Mutations in a nanobody modelled against a bacterial antitoxin

The nanobody covered a largely helical surface of its target, a bacterial antitoxin. The site ran along the helix nearest the C-terminus and took in part of a helix near the N-terminus and the loop following it, mixing hydrophobic side chains with polar and charged ones. All structures and binding outcomes described here came from computational prediction, and none was measured.

Target sequence: MDVEIKKYLFDIQESIDSIQKYLGDKRDFKSYMGDKMLRRAVEREFEIIGEAMSRIEKLDSSIEITSKRQIISMRNRVIHGYDKIDNEIIWGTIVRHLPTLKLQIDNLLD

Starting binder sequence: QVQLVETGGGLVQPGGSLRLSCTASGFTFSDVATTWYRQAPGKQRELVAVIEPGDGKTNYTDSVRGRFTISRDNTKNMVYLQMNSLKPEDTAVYYCNVWISDSWGQGTQVTVSS

Co-folded model of the target and the binder:
């Protein structure tokens, strides 16, 4: 595997782990909505994840990552700020899909 | 308050099988992704299996794919890990978890030894 692709995979892994750490204790959507610092930190990590995924796609489009297009699209909305950030979509991605992404990234780096 | 309790561990010989169970209070497993982790002595906790909410798509770390099956029973609000063809390297404390909680149960010890 290309060393540059491994770097981006590692960046994704670190950002996923950071999101889990930021959520920390028992967090629900109401608590997430009430904590601006948490929301900004999570949004930044998704920007990093989406950028790294875009770079990997450009270097080797054959690497399969579930939900890649959804995460890249969400990152674009966060960066451009076209409308208000859809916190329900971010939260849904965390609780429904991020663990699968973590496992896929871990397998690729193994 | 989210609480997770793991059961079903034990001592088995190589090639044996165990079924782990995860029970929860404070949430419904069908609403969130549920994970199994394991931690061998002196090693970092590693993610082993995931089951997604809704249609229940599953994924596994490569070392257990084909041997372990994660499943969910929505009527009992339980998640399971069926472990077949167990190997000594599967020896670890196993934990279930959800990403909306940093709370970990005590785990359940799985020991694979002749």
């Amino acid at each position: 595997m290309d060393v540059e692709i491994k770097k981006y995979l590692f960046d994704i892994q670190e950002s996923i782990d950071s999101i889990q750490k930021y959520l920390g204790d028992k967090r629900d959507f109401k608590s997430y909505m009430g904590d601006k610092m948490l929301r900004r930190a999570v949004e930044r990590e998704f920007e990093i994840i989406g950028e790294a995924m875009s770079r990997i796609e450009k270097l080797d489009s054959s690497i399969e990552i579930t939900s890649k297009r959804q995460i890249i699209s969400m990152r674009n909305r966060v960066i451009h700020g076209y409308d208000k950030i859809d916190n329900e979509i971010i939260w849904g991605t965390i609780v429904r899909h991020l663990p699968t992404l973590k496992l896929q990234i871990d397998n690729l780096l193994d | 308050q989210v609480q997770l309790v793991e059961t079903g561990g034990g001592l088995v010989q190589p090639g044996g099988s165990l079924r782990l169970s995860c029970t929860a209070s404070g949430f419904t497993f069908s609403d969130v992704a549920t994970t199994w982790y394991r931690q061998a002595p002196g090693k970092q906790r590693e993610l082993v299996a995931v089951i997604e909410p809704g249609d229940g798509k599953t994924n596994y770390t490569d070392s257990v794919r084909g041997r372990f099956t994660i499943s969910r029973d929505n009527t009992k609000n339980m998640v399971y890990l069926q472990m077949n063809s167990l190997k000594p390297e599967d020896t670890a404390v196993y934990y279930c978890n959800v990403w909306i909680s940093d709370s970990w149960g005590q785990g359940t010890q799985v020991t694979v030894s002749s």

Residues were numbered sequentially along each chain, without an antibody numbering scheme. In the starting complex, the binder's CDR1 formed a backbone hydrogen bond from A33 to target V95, and its CDR2 lay against target R96, P99, T100 and L103. Binder framework residues reached target K102, L103 and N107, while CDR3 extended towards target I16, Q20 and G24. Each mutant carried one mutation in the binder and was compared with the parent sequence, meaning the best design up to that point.

Computed against the starting sequence, S101→D was strongly negative for binding. Binder S101, in CDR3, had only grazed target G24, yet with aspartate there the model could not place the binder reliably. So faint a contact does not explain the result. One possibility is that the new carboxylate was unwelcome near target D25 and next to the binder's own D102.

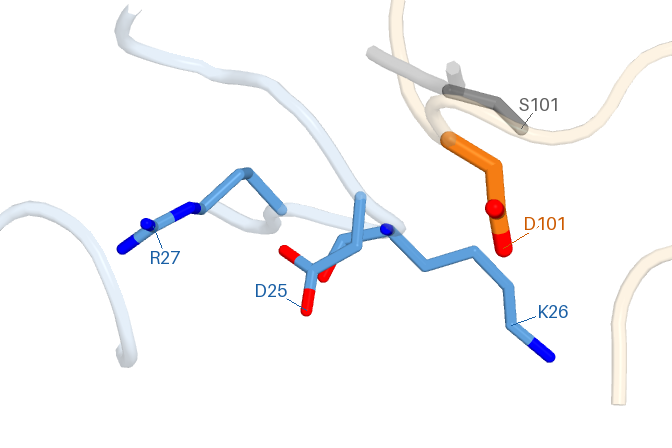
The S101→D mutant overlaid on the parent's pose near target D25, K26 and R27, with the old side chain in gray, the new one in orange and target residues in blue. In every panel, a dashed line is a polar contact in that particular model; the text counts only contacts that most of the models share.

The predicted effect of V32→M, in CDR1, was favorable for binding. Valine had hardly reached target V95, whereas methionine rested firmly against it. The longer, flexible, nonpolar side chain probably closed a gap over this hydrophobic residue, right beside the backbone hydrogen bond made by binder A33. The mutation was kept, and this mutant became the parent sequence.

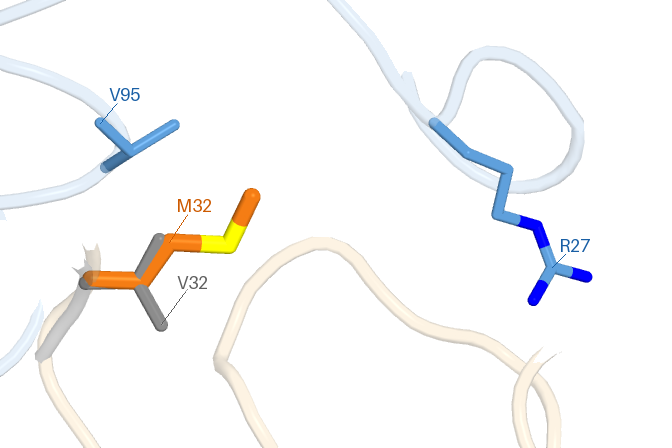
The V32→M site with target R27 and V95.

According to the model, P53→I likely diminished binding by a large margin. The CDR2 proline had lain against target R96, and isoleucine touched both R96 and V95. However, binder A33 lost its backbone hydrogen bond to V95, and binder W99 exchanged its packing against target I94 for a hydrogen bond to that residue's backbone. The branched side chain may have nudged the neighboring loops out of position, at a cost greater than the value of its added contact.

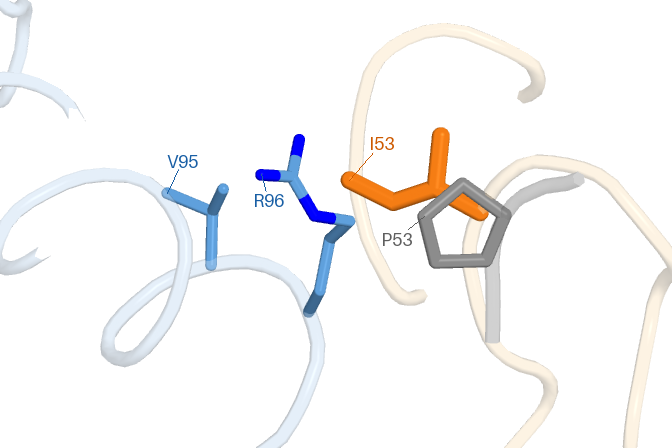
The P53→I site with target V95 and R96.

Modeling suggested that, upon D102→W, the binder retained about the same affinity for the target. This CDR3 aspartate had made only glancing contact with target G24 and D25, while tryptophan lay against D25 and R27. Covering a polar, probably solvent-exposed loop with a large ring seemed to offer little, and the parent sequence was unchanged.

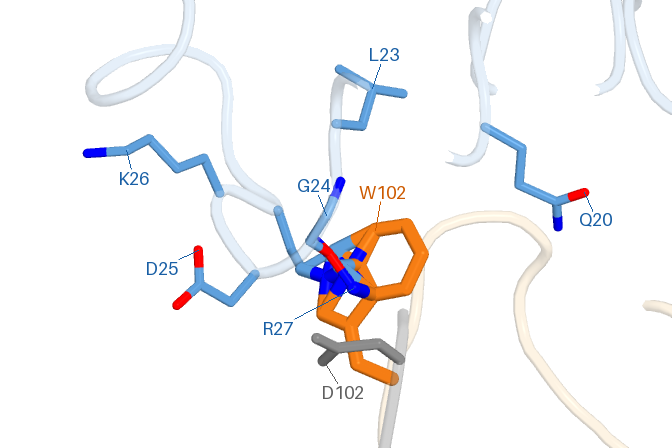
The D102→W site with target Q20 and the stretch from L23 to R27.

With N59→L in place, the binder was predicted to fall far short of the parent sequence. The CDR2 asparagine had sat against target T100, and the leucine mutant yielded no dependable complex. Leucine is similar in size but lacks the polar amide, which may have suited a stretch of target helix that includes T100, Q104 and N107. The contacts alone did not account for so large a loss.

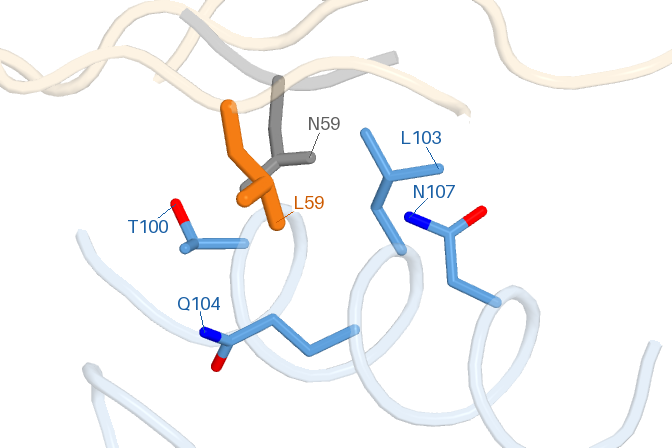
The N59→L site with target T100, L103, Q104 and N107.

With D102→N, the modelled association with the target seemed to hold. Asparagine stayed in light contact with target G24 and D25 and also brushed R27. The backbones of binder W99 and S101 gained hydrogen bonds to R27, while W99 lost its backbone bond to target Q20. As with tryptophan, the negative charge at this position appeared dispensable, but removing it brought no advantage and D102 was retained.

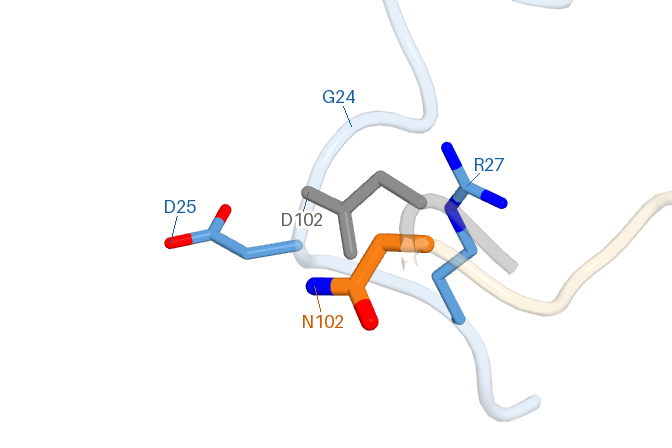
The D102→N site with target G24, D25 and R27.

In the computed comparison with the parent sequence, E52→P was negative for binding. The CDR2 glutamate had hydrogen-bonded to target H97 and T100 and also leaned on H97. Proline, which has no polar side-chain group, made only marginal contact with target R96. Losing those hydrogen bonds was the likeliest cause, although a second proline next to binder P53 could also have strained the loop.

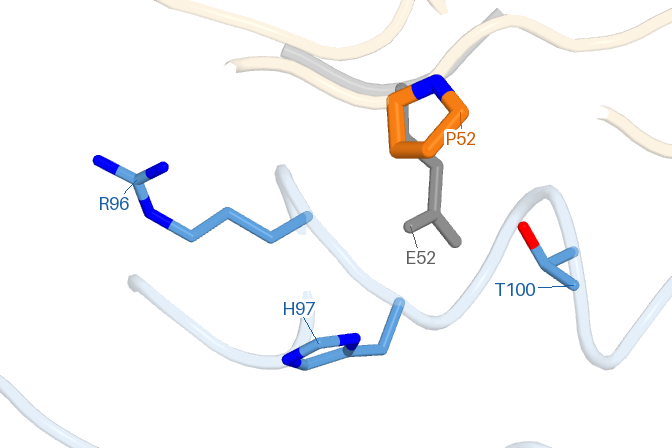
The E52→P site with target R96, H97 and T100.

The mutation I100→T was predicted to be neutral for binding. The CDR3 isoleucine had been seated against target R27, W91 and V95. The smaller, more polar threonine only skimmed these residues, along with L23, G24 and I94, and elsewhere binder E52 settled against target R96. Either the isoleucine contributed little in this parent or the adjustment made up for it. The mutation was not carried forward.

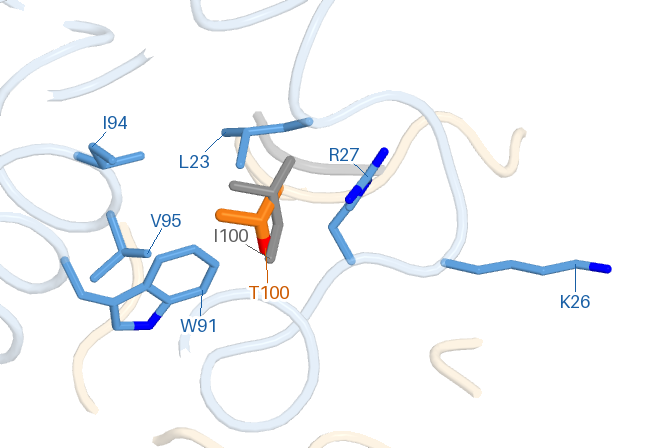
The I100→T site with target L23, K26, R27, W91, I94 and V95.

By the model's account, A33→F likely weakened binding severely. Besides its backbone hydrogen bond to target V95, this CDR1 alanine had fitted against target R96 and P99. No convincing binding mode was found with phenylalanine. Two backbones close enough to hydrogen-bond leave little space, and an aromatic ring probably could not be accommodated there.

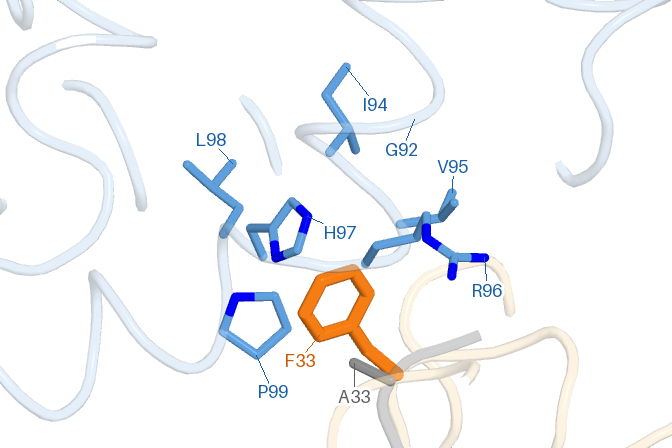
The A33→F mutant overlaid on the parent's pose, with target G92 and I94 through P99.

Modeling indicated that, upon W99→D, the binder lost much of its affinity for the target. The CDR3 tryptophan had covered a mostly hydrophobic patch formed by target I16, Q20, I94, L98 and P99, and its backbone had hydrogen-bonded to Q20. The aspartate mutant had no reliable placement. The mutation both removed the ring and introduced a charge, which is costly to bury against nonpolar residues, and this mutant alone could not separate the two effects.

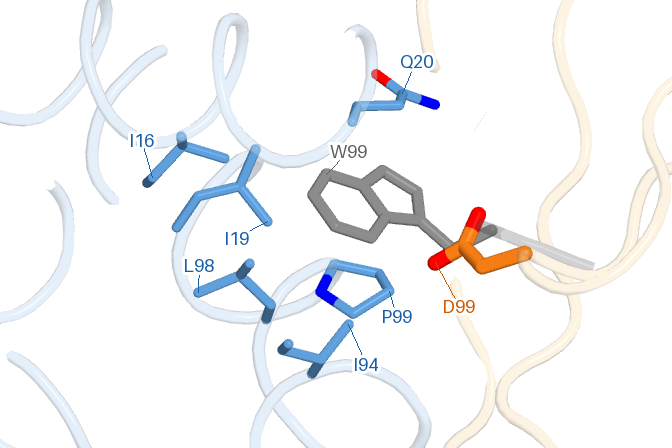
The W99→D mutant overlaid on the parent's pose, with target I16, I19, Q20, I94, L98 and P99.

Carrying P53→L, the binder underperformed the parent sequence in the prediction, though by less than with isoleucine. Leucine kept the contact with target R96. Once again, binder A33 lost its hydrogen bond to target V95, and binder W99 switched from packing against target I94 to bonding with its backbone. The recurrence suggested that a larger aliphatic residue in place of this proline disturbed the fit of the adjoining loops.

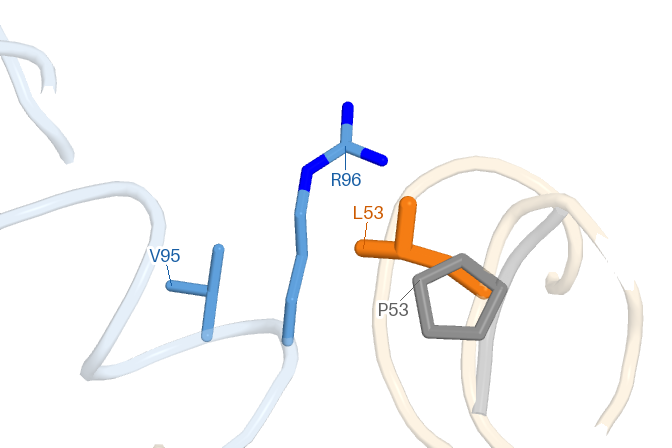
The P53→L site with target V95 and R96.

With P53→F, the predicted association seemed to deteriorate sharply. Phenylalanine lay against target R96 just as proline had, so the contacts gave no explanation. All three replacements at this position were bulkier than proline and lacked its backbone constraint. Its compactness, its shaping of CDR2, or both may therefore have mattered more than simply touching R96.

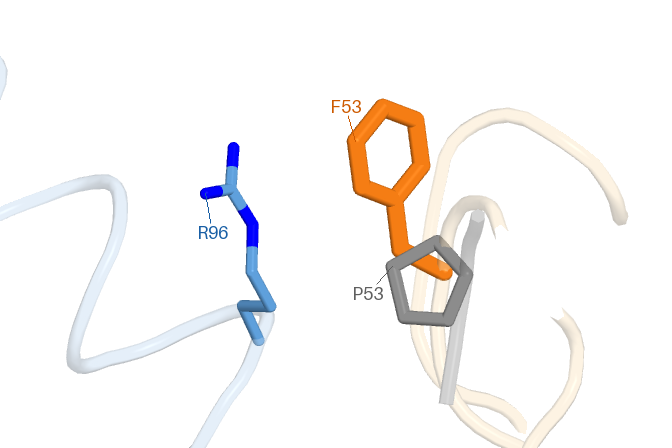
The P53→F site with target R96.

Computed against the parent sequence, A33→V was strongly negative for binding. In place of the alanine's close fit to target V95, R96 and P99, the model returned no trustworthy arrangement of the two proteins. Valine adds just two methyl groups, but they branch close to the backbone. Together with the phenylalanine result, this suggested that the position had almost no room to spare.

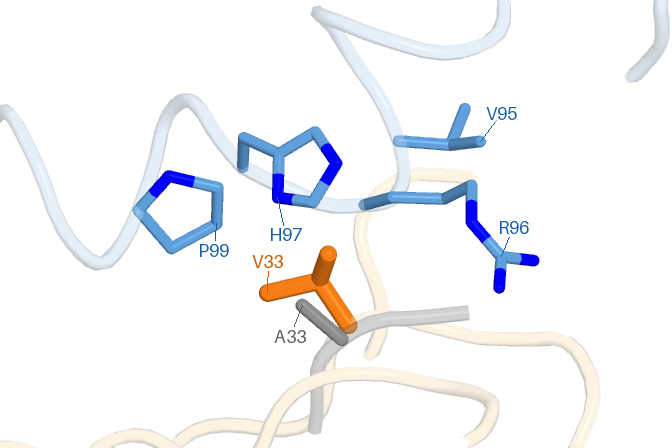
The A33→V mutant overlaid on the parent's pose, with target V95, R96, H97 and P99.

The modelled effect of W99→N was favorable for binding. Asparagine rested against target V95 and left the hydrophobic patch that tryptophan had covered. CDR3 rearranged, and binder I100 moved off target W91 to occupy much of that patch, contacting target I16, Q20, L98, P99 and K102. Binder N97 gained a hydrogen bond to target R27, and binder T35 and V50 gained contacts with target P99 and T100, respectively. A small, neutral residue apparently let the loop and the rest of the binder seat more closely. Since aspartate is nearly the same shape, its poor result probably owed more to charge than to loss of the ring. This mutant, with M32 and N99, became the parent sequence.

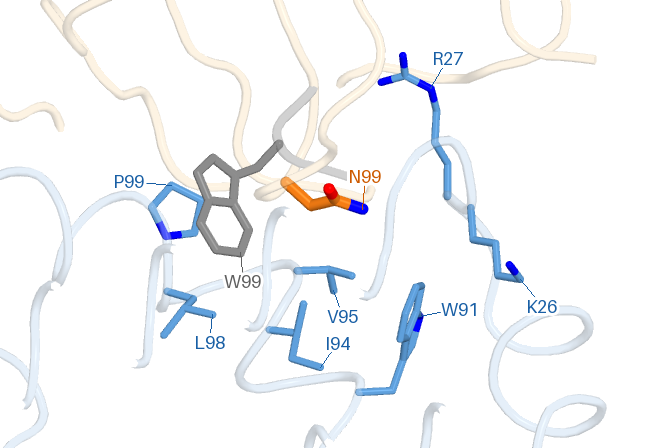
The W99→N site with target K26, R27, W91, I94, V95, L98 and P99.

From the model's results, V98→L likely diminished binding. The CDR3 valine had lain against target R27, but leucine made no persistent contact with the target. Binder V2 also lost its contact with R27, binder V50 with target T100, and binder I100 with target I16. These scattered losses suggested that the short, branched valine helped hold CDR3 in its new arrangement.

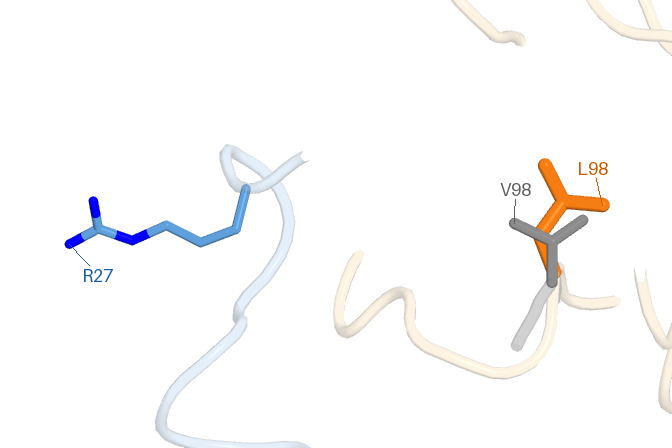
The V98→L site with target R27.

Modeling suggested that, upon F29→L, the binder's affinity stayed essentially unchanged. Neither residue at this CDR1 position was in sustained contact with the target. One hydrophobic side chain presumably stood in for the other within the binder, and the parent sequence kept F29.

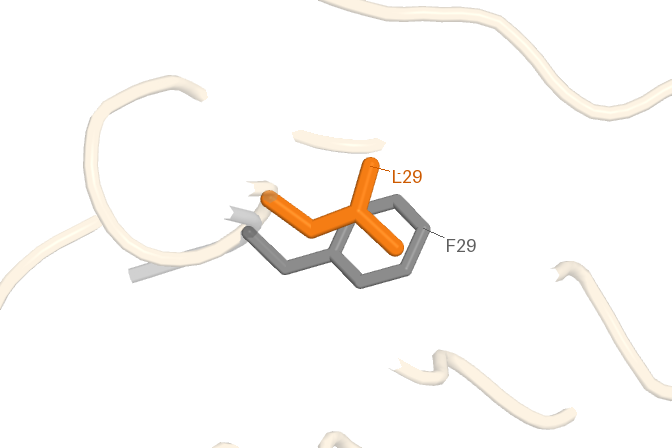
The F29→L site, with no target residue near enough to be drawn.

With E52→L in place, the binder was predicted to perform much worse than the parent sequence. In this parent the glutamate hydrogen-bonded to target T100, and with leucine the model did not settle on a credible complex. Neither leucine nor the proline tried earlier could accept a side-chain hydrogen bond, so both results were consistent with a need for a polar partner opposite the threonine hydroxyl.

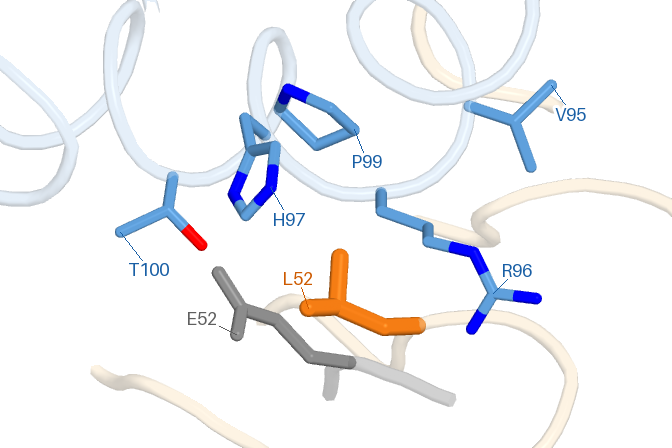
The E52→L site with target V95, R96, H97, P99 and T100.

With N99→K, the computed association seemed to worsen greatly. Asparagine had nestled against target V95, whereas the lysine mutant could not be positioned with any certainty. Lysine would bring a long, positively charged side chain near both hydrophobic residues and target R27. Charges of either sign had now fared badly at this position, while uncharged tryptophan and asparagine had been accommodated, which pointed to charge as the shared difficulty.

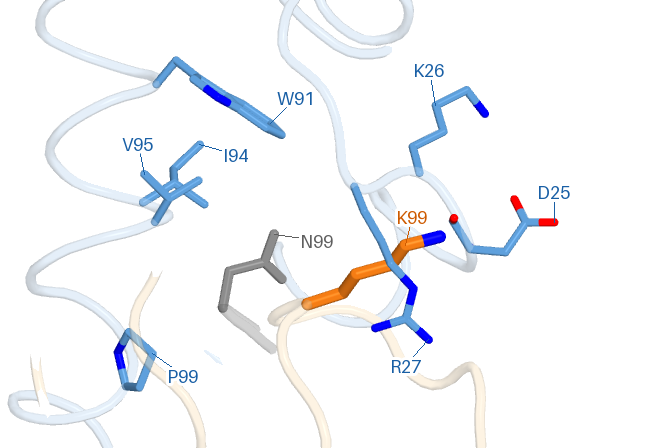
The N99→K mutant overlaid on the parent's pose, with target D25, K26, R27, W91, I94, V95 and P99.

Relative to the parent sequence, S103→W was computed to be negative for binding. The CDR3 serine had contacted target D25 and formed a backbone hydrogen bond to R27. Tryptophan lay against both residues but lacked that bond. Although binder E52 regained a hydrogen bond to target H97, binder N97 lost its bond to R27, and binder M32 and I100 parted from target V95 and I16, respectively. The bulky ring probably displaced CDR3 from its close fit, and S103 was retained.

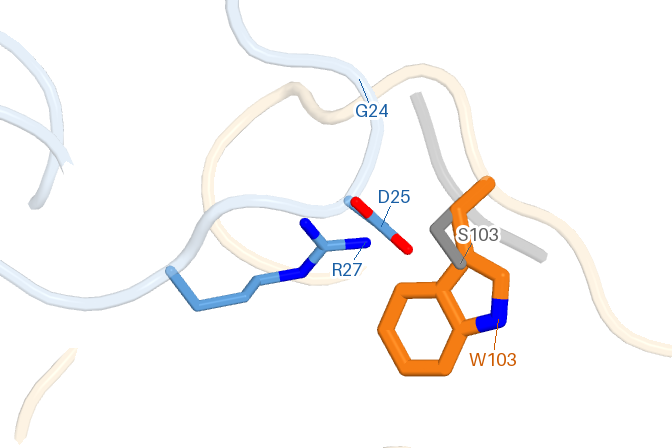
The S103→W site with target G24, D25 and R27.

The best design overall carried V32→M and W99→N. It was predicted to bind better than the starting sequence, with moderate confidence in the modelled interface.

Final binder sequence: QVQLVETGGGLVQPGGSLRLSCTASGFTFSDMATTWYRQAPGKQRELVAVIEPGDGKTNYTDSVRGRFTISRDNTKNMVYLQMNSLKPEDTAVYYCNVNISDSWGQGTQVTVSS

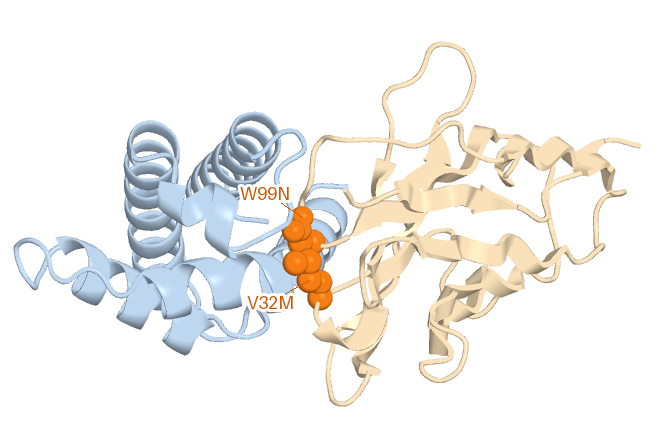
The final complex, with the target in pale blue, the binder in pale orange and the side chains that differ from the start as orange spheres.

The predictions favored a close fit along the target helix from V95 to N107. On the binder, this meant a longer nonpolar side chain at 32 reaching target V95, alanine at 33 allowing the backbone hydrogen bond, a hydrogen-bonding glutamate at 52 facing target T100, proline at 53 against target R96, and asparagine over leucine at 59. Binder Y37, L47 and V50 together covered target K102 and L103, and Y60, T61 and D62 hydrogen-bonded to target N107, but these positions were not mutated. In CDR3, the predictions favored a small, neutral residue at 99, with I100 covering the patch around target I16 and L98, and compact residues at 98 and 103 beside target R27. Binder position 29 tolerated leucine, while the tolerance at 100 and 102 was seen only before CDR3 rearranged and may not carry over. The changes disfavored by the predictions were added bulk at 33, 53, 98 or 103, nonpolar residues at 52 or 59, either charge at 99, and aspartate at 101.